The target is a DUF3455 domain-containing protein from Gluconobacter. Its site is a face of β-strands and adjoining loops, where a small hydrophobic patch lies among charged side chains, and the binder is a nanobody. All structures and binding outcomes here are computed, and none has been tested by experiment.

Target sequence: MRRGSQNPCLTMKLWPRYNKAFMIVCRMVPLCHIFRHSFLICCLYSVGISHSKAEILTNFRSKPLILHAQGQQIYTCLPLITGGLKWTLTEPAAELFYEGEYVGVHIRGPRWTLSDGSSIYARLISTKNSANPDNISQLHMKSVPEHRRGTFREVQYVDRINTVGGMLSGKCAKKNLILGIPYQADYKFTYK

Starting nanobody, numbered sequentially rather than by an antibody scheme: QVQLQESGGGLVQAGGSLRLSCAVSGSGFTILLVDWYRQAPGKQRELVASLLRSGSTNYADSVKGRFTITRDNAKNTVYLQMNSLKPEDTAVYYCHAFVRFLGAGRGLRTYWGQGTQVTVSS

This is the structural model for those sequences.
Amino acid sequence: MRRGSQNPCLTMKLWPRYNKAFMIVCRMVPLCHIFRHSFLICCLYSVGISHSKAEILTNFRSKPLILHAQGQQIYTCLPLITGGLKWTLTEPAAELFYEGEYVGVHIRGPRWTLSDGSSIYARLISTKNSANPDNISQLHMKSVPEHRRGTFREVQYVDRINTVGGMLSGKCAKKNLILGIPYQADYKFTYK
Amino acid sequence: QVQLQESGGGLVQAGGSLRLSCAVSGSGFTILLVDWYRQAPGKQRELVASLLRSGSTNYADSVKGRFTITRDNAKNTVYLQMNSLKPEDTAVYYCHAFVRFLGAGRGLRTYWGQGTQVTVSS
């Protein structure tokens, strides 16, 4: 049998004013029932000092979200239609950071997935070569609407900028060899 | 070195259940994410479920509410519980892992399992 049912106090505020939000609601009710003492303190708790990295990422989406990626571009030695074997980019393998803190991963799809379960896919629109040939190109990408979740729900574009490293080209000696080439980049997620 | 071994596939009647397992062997790494993909004949491989190191999960819309991804940290194994199976769920199911190796000079790597066949008869 389930216990812990709540008072009507818990349910009554319920105009949907989301932004007055420090509610408060569930904590106020239990504490207001502190036994006959009529403590006003029980009704006025300040909530929300414990913002997680995910909560910070989901709030205030009026500006682009920029995540720093550090990891590898994974190349596989694959046959060309014209014969021979060539290093071919097969997927990214990177960790994502927001203000120096780990927040998620970037892998094949291409897909960006945050620790809170937010995820997004994107498709290439255009590329721009980096001035340094050792650096992978900059990318302009459009999000895939049906695969945006959480923090990314309203993201329209994903841009790879400030790229460092990650280039591998040329012939390779043995089919299916795999090499990871270190890279860094910023991924800029633009809302609307 | 990391290896993924899938098991638990087979033939099942529509409405039935199966549990797939992905055993991750090896040491010296942290698993950042485990995915289940599936590929039906003539179709592209599609993501079915994801489990992040944080415990967060994602599911394809076609399986949401019917499939559940979980892990057993003691066994280093990830499961896909598949309930209310439909003929449309017939596919080869693949485990996919993204890992970070511990220690200096080690990087990030992805690994695939061999695949396990799931066949749902009507």

The first variant makes three CDR2 substitutions: L to I at position 52, S to A at 56 and Y to F at 59. L52 rests on target T113, S56 hydrogen-bonds to the backbone of target S115 and contacts D116, and the Y59 backbone bonds to target R149. Predicted binding is improved, and this becomes the running best. I52 reaches target S115 as well as T113, A56 loses the hydrogen bond, and F59 keeps its backbone bond. Binder Y37 also loses a bond to target R111. Better packing at 52 may outweigh these losses, but the substitutions cannot be credited separately.

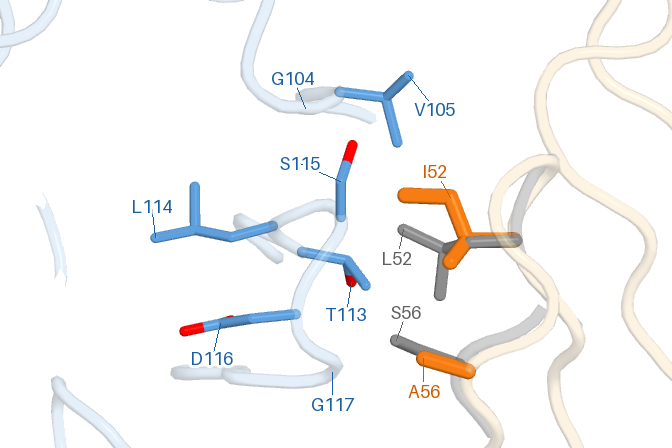
L to I at 52 and S to A at 56, superposed near target T113, S115 and D116, with old side chains gray, new ones orange and target residues blue. In every panel, a dashed line is a polar contact in that particular model; the text follows the consensus of the predictions, so the two can differ.

Next come F to K at position 98 and G to A at 107, both in CDR3. F98 covers target A93, A94, V105 and I107, while binder G107 only grazes target Q72. Predicted binding is sharply reduced, and the model finds no reliable pose. The likely cost is putting a charge where a ring covered the hydrophobic patch.

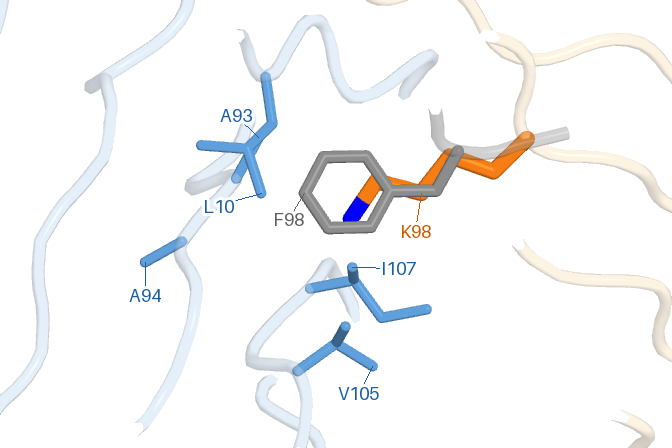
F to K at 98, with target A93, A94, V105 and I107.

S to Y at position 27 in CDR1 and G to R at 103 in CDR3 replace residues with no consistent target contact. Predicted binding is essentially unchanged, so neither is kept. The new side chains also stay free, although the pose shifts: binder L33 trades target I107 for T113, and the binder's L108 backbone bonds to target Q72.

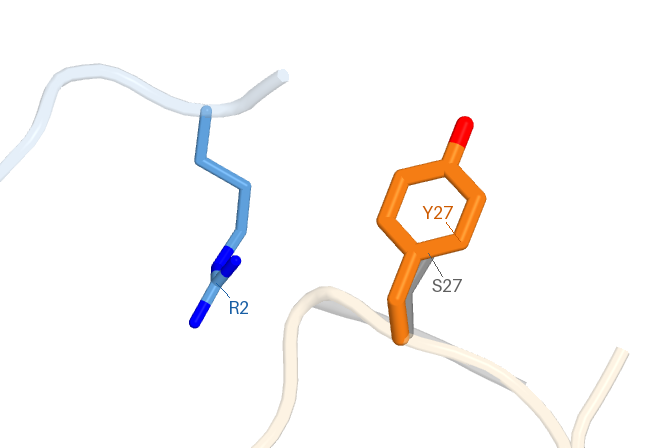
S to Y at 27 in superposed designs, with target R2.

Another variant combines G to F at position 26 in CDR1 with L to I at 108 and T to N at 110 in CDR3. G26 has no steady partner, L108 lies on target A93, A94 and E95, and T110 brushes target E91. It is expected to be a much weaker binder. Without a dependable pose the cause is uncertain, though the two interface positions are the natural suspects.

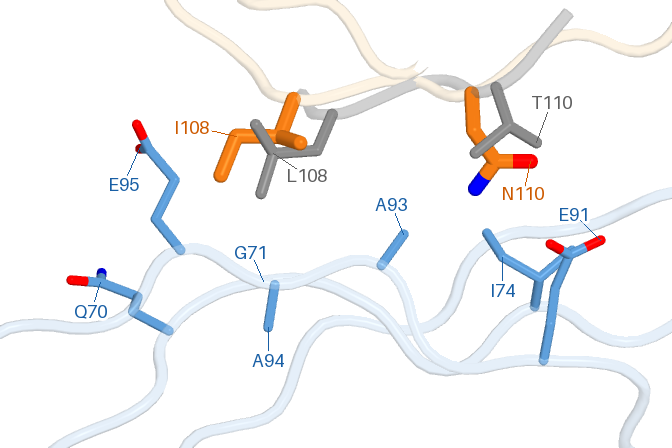
L to I at 108 and T to N at 110, with target E91, A93, A94 and E95.

D to Q at position 35 in CDR1 comes with the reversal of F to Y at 59. D35 forms a salt bridge with target R111, and F59 bonds through its backbone to target R149. The pair is predicted to destabilize the complex severely, leaving no well-defined pose. Since the starting design accommodates Y59, losing the acid is the more plausible cause.

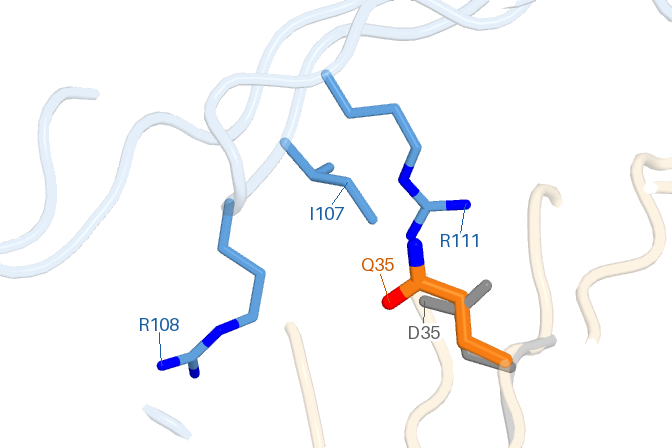
D to Q at 35 in superposed designs, with target I107, R108 and R111.

A single substitution, S to R at position 50 in CDR2, replaces a serine hydrogen-bonded to target R111. Predicted binding is greatly reduced, and the nanobody cannot be placed with confidence. A long cationic side chain probably both crowds and repels the target arginine.

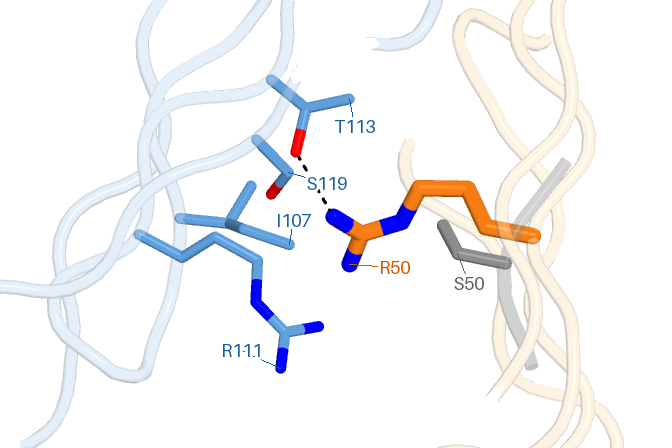
S to R at 50, with target I107, R111, T113 and S119.

The next variant has G to D at position 26, D to F at 35 and, in CDR3, L to D at 102. Only D35 engages the target, through its bridge to R111. A far weaker binder is expected, with no credible pose. Both variants that remove this aspartate fare alike, suggesting that neither an amide nor a ring can stand in for its charge.

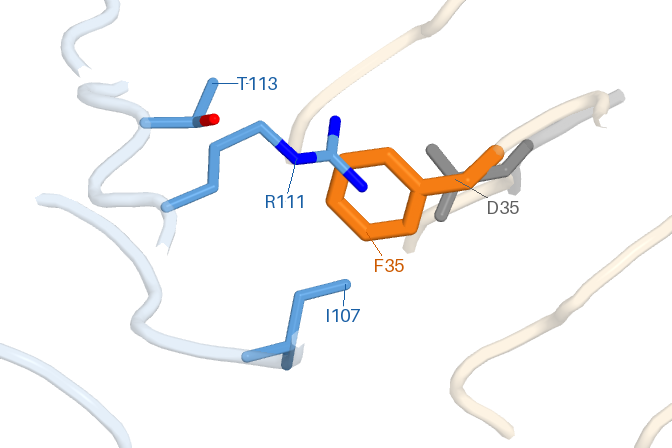
D to F at 35 in superposed designs, with target I107, R111 and T113.

L to Y at position 33 in CDR1 accompanies F to R at 98 and T to F at 110. L33 and F98 share target V105 and I107, F98 also covers A93 and A94, and T110 lightly touches target E91. Predicted binding is reduced by a wide margin, and the pose is unresolved. Charge on the hydrophobic patch is again a likely reason, though the two new rings may also crowd the interface.

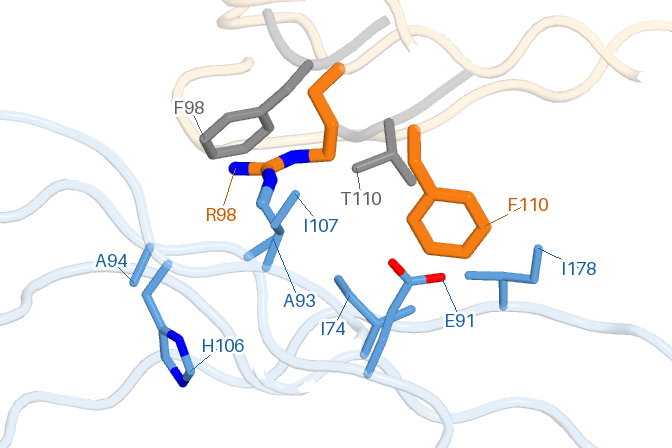
F to R at 98 and T to F at 110, with target E91, A93, A94 and I107.

R to G at position 106 removes a CDR3 side chain that has no lasting target contact. Predicted binding stays about the same, and the running best stands. The pose shifts, but glycine finds no partner either, so this arginine seems dispensable.

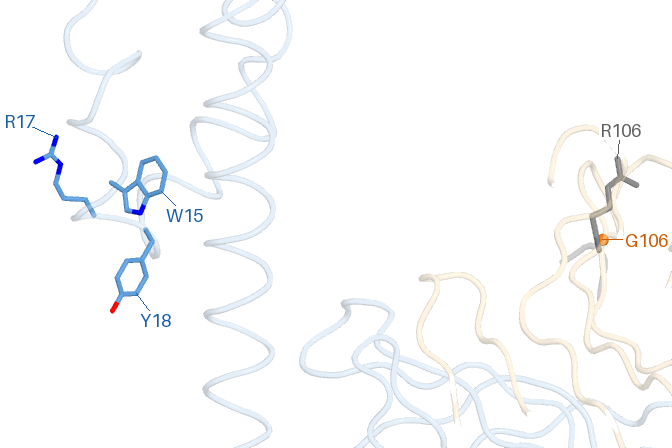
R to G at 106, with target W15, R17 and Y18.

Three CDR3 substitutions follow: A to V at position 104, L to R at 108 and R to K at 109. A104 has no steady contact, L108 sits on target A93, A94 and E95, and R109 skims target Q72. Predicted binding is effectively unchanged, and the set is not carried forward. Yet binder R108 forms a salt bridge with target E95, hydrogen-bonds to the backbone of target Q70, and bonds through its own backbone to target Q72. Binder N58 gains a bond to target R149, while V104 and K109 stay unengaged. The contacts do not explain why these additions bring no gain.

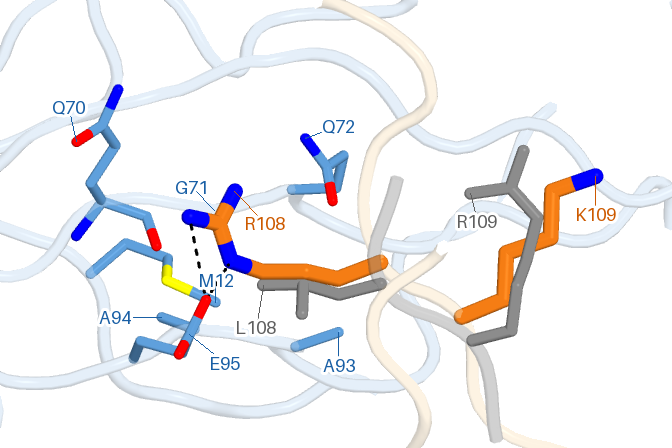
L to R at 108 and R to K at 109, with target Q70, G71, Q72 and E95.

In the same loop, a variant makes L to Y at position 102, G to A at 103 and L to I at 108. Only L108 contacts the target, at A93, A94 and E95. Together they are predicted to destabilize the complex greatly. I108 keeps those partners and the other two gain none, but the pose shifts. Target R111 swaps its hydrogen bond from binder S50 to Y37, and target I107 swaps binder L33 for H96. Both variants with I108 do badly, so β-branching may fit poorly here, although neither isolates it.

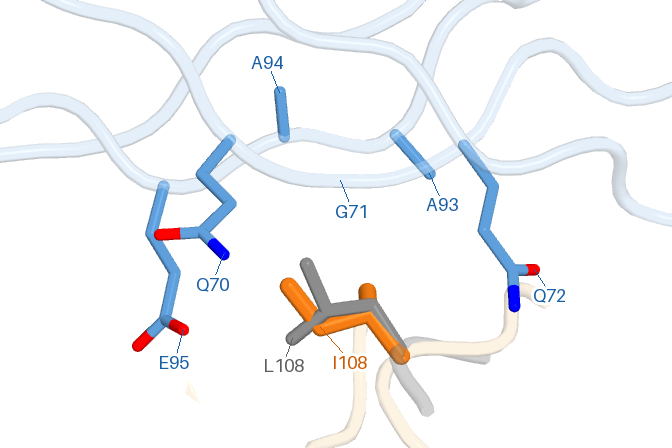
L to I at 108, with target A93, A94 and E95.

R to Q at position 53 in CDR2 is tried with F to H at 98 and Y to S at 111 in CDR3. R53 just reaches target Y102, F98 spans the hydrophobic patch, and Y111 has no regular contact. Predicted binding is reduced. H98 retains only target I107, and among other rearrangements in a shifted pose, binder L32, L47 and S54 lose their packing on target E95, R111 and S115, respectively. The smaller, more polar ring probably covers the patch less well.

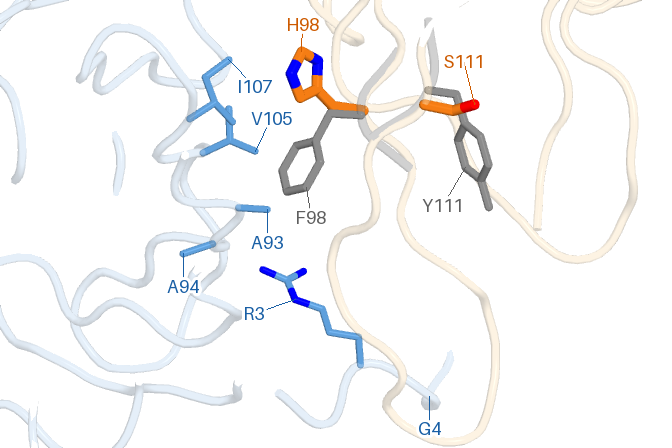
F to H at 98 and Y to S at 111, with target A93, A94, V105 and I107.

H to Y at position 96 changes one CDR3 residue, which leans against target R108. This is predicted to stabilize the complex, and the variant becomes the running best. Y96 keeps that contact and adds both packing and a hydrogen bond with target E91. The gain belongs to this substitution, probably because the ring stays against the arginine while the hydroxyl reaches the carboxylate.

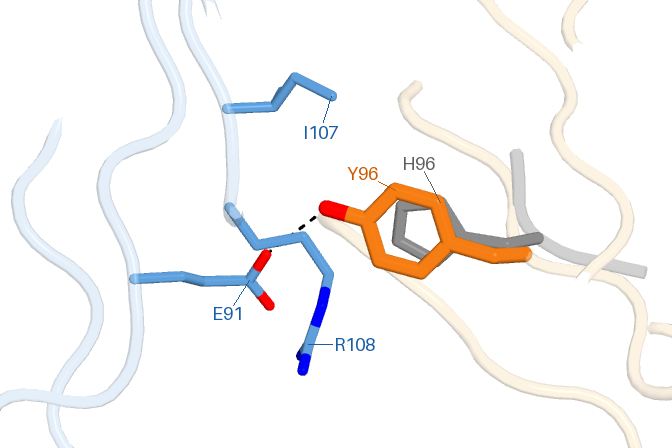
H to Y at 96, with target E91, I107 and R108.

On that background come Y to R at position 96, L to A at 108 and T to V at 110. Y96 touches target E91 and R108, L108 now lies on target G71, A94 and E95, and T110 hydrogen-bonds to target E91. The result is expected to be a much weaker binder. R96 makes a salt bridge with E91 but sits close to target R108 and R111, where repulsion may outweigh it. A108 and V110 make only glancing contacts, and binder W112 comes off target R108, so several losses probably add up.

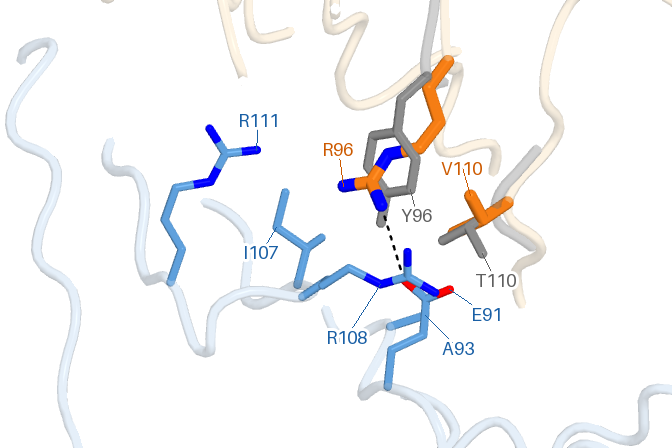
Y to R at 96 and T to V at 110, with target E91, R108 and R111.

T to I at position 30 in CDR1 is paired with L to R at 108. T30 has no stable contact, and L108 rests on target G71, A94 and E95. Predicted binding is improved, and both are kept. I30 stays unengaged, while binder R108 again bridges to target E95 and hydrogen-bonds with target Q70 and Q72. That network is the likeliest source of the gain, but it brought no net benefit earlier. Its value may depend on having Y96 or keeping A104 and R109 in the binder, and a contribution from I30 cannot be excluded.

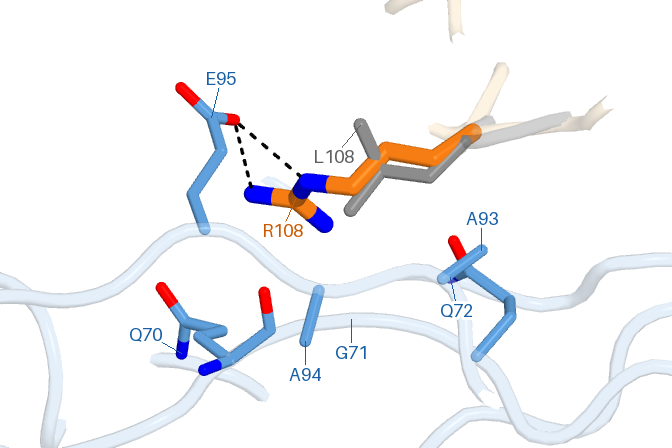
L to R at 108 in superposed designs, with target Q70, G71, Q72 and E95.

This variant is the best overall, carrying I30, I52, A56, F59, Y96 and R108. Its interface is modeled with confidence, and its predicted binding is greatly improved over the start.

Final sequence: QVQLQESGGGLVQAGGSLRLSCAVSGSGFIILLVDWYRQAPGKQRELVASLIRSGATNFADSVKGRFTITRDNAKNTVYLQMNSLKPEDTAVYYCYAFVRFLGAGRGRRTYWGQGTQVTVSS

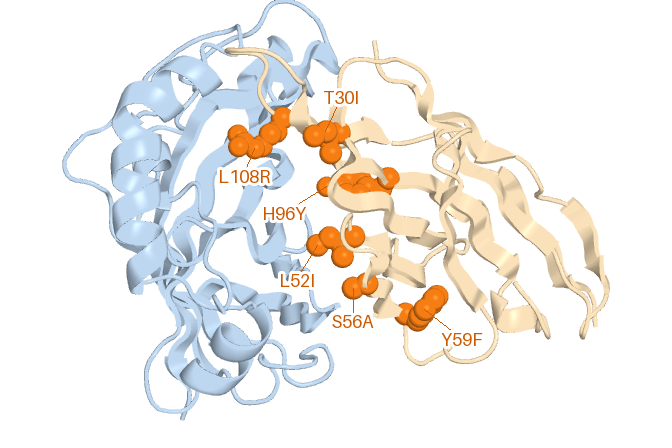
The final complex, with the target pale blue, the binder pale orange and side chains that differ from the start as orange spheres.

The predictions favor a binder that covers the target's A93, A94, V105 and I107 with phenylalanine at 98, supported by leucines at 32 and 33, and then matches the surrounding charges. Target R111 is best met by an acid at 35 and a small hydrogen-bonding residue at 50, and target E91 by the hydroxyls of tyrosine at 96 and threonine at 110. At binder position 108, leucine serves, and arginine can do better in the right context, apparently by reaching target E95 and the Q70 backbone. In CDR2, I52, A56 and F59 are favored as a set, whereas changes confined to non-contacting loop positions make little difference. The models argue against charged or more polar residues at 98, loss of the acid at 35, arginine at 50 or 96 beside the target's own arginines and, more tentatively, isoleucine or alanine at 108.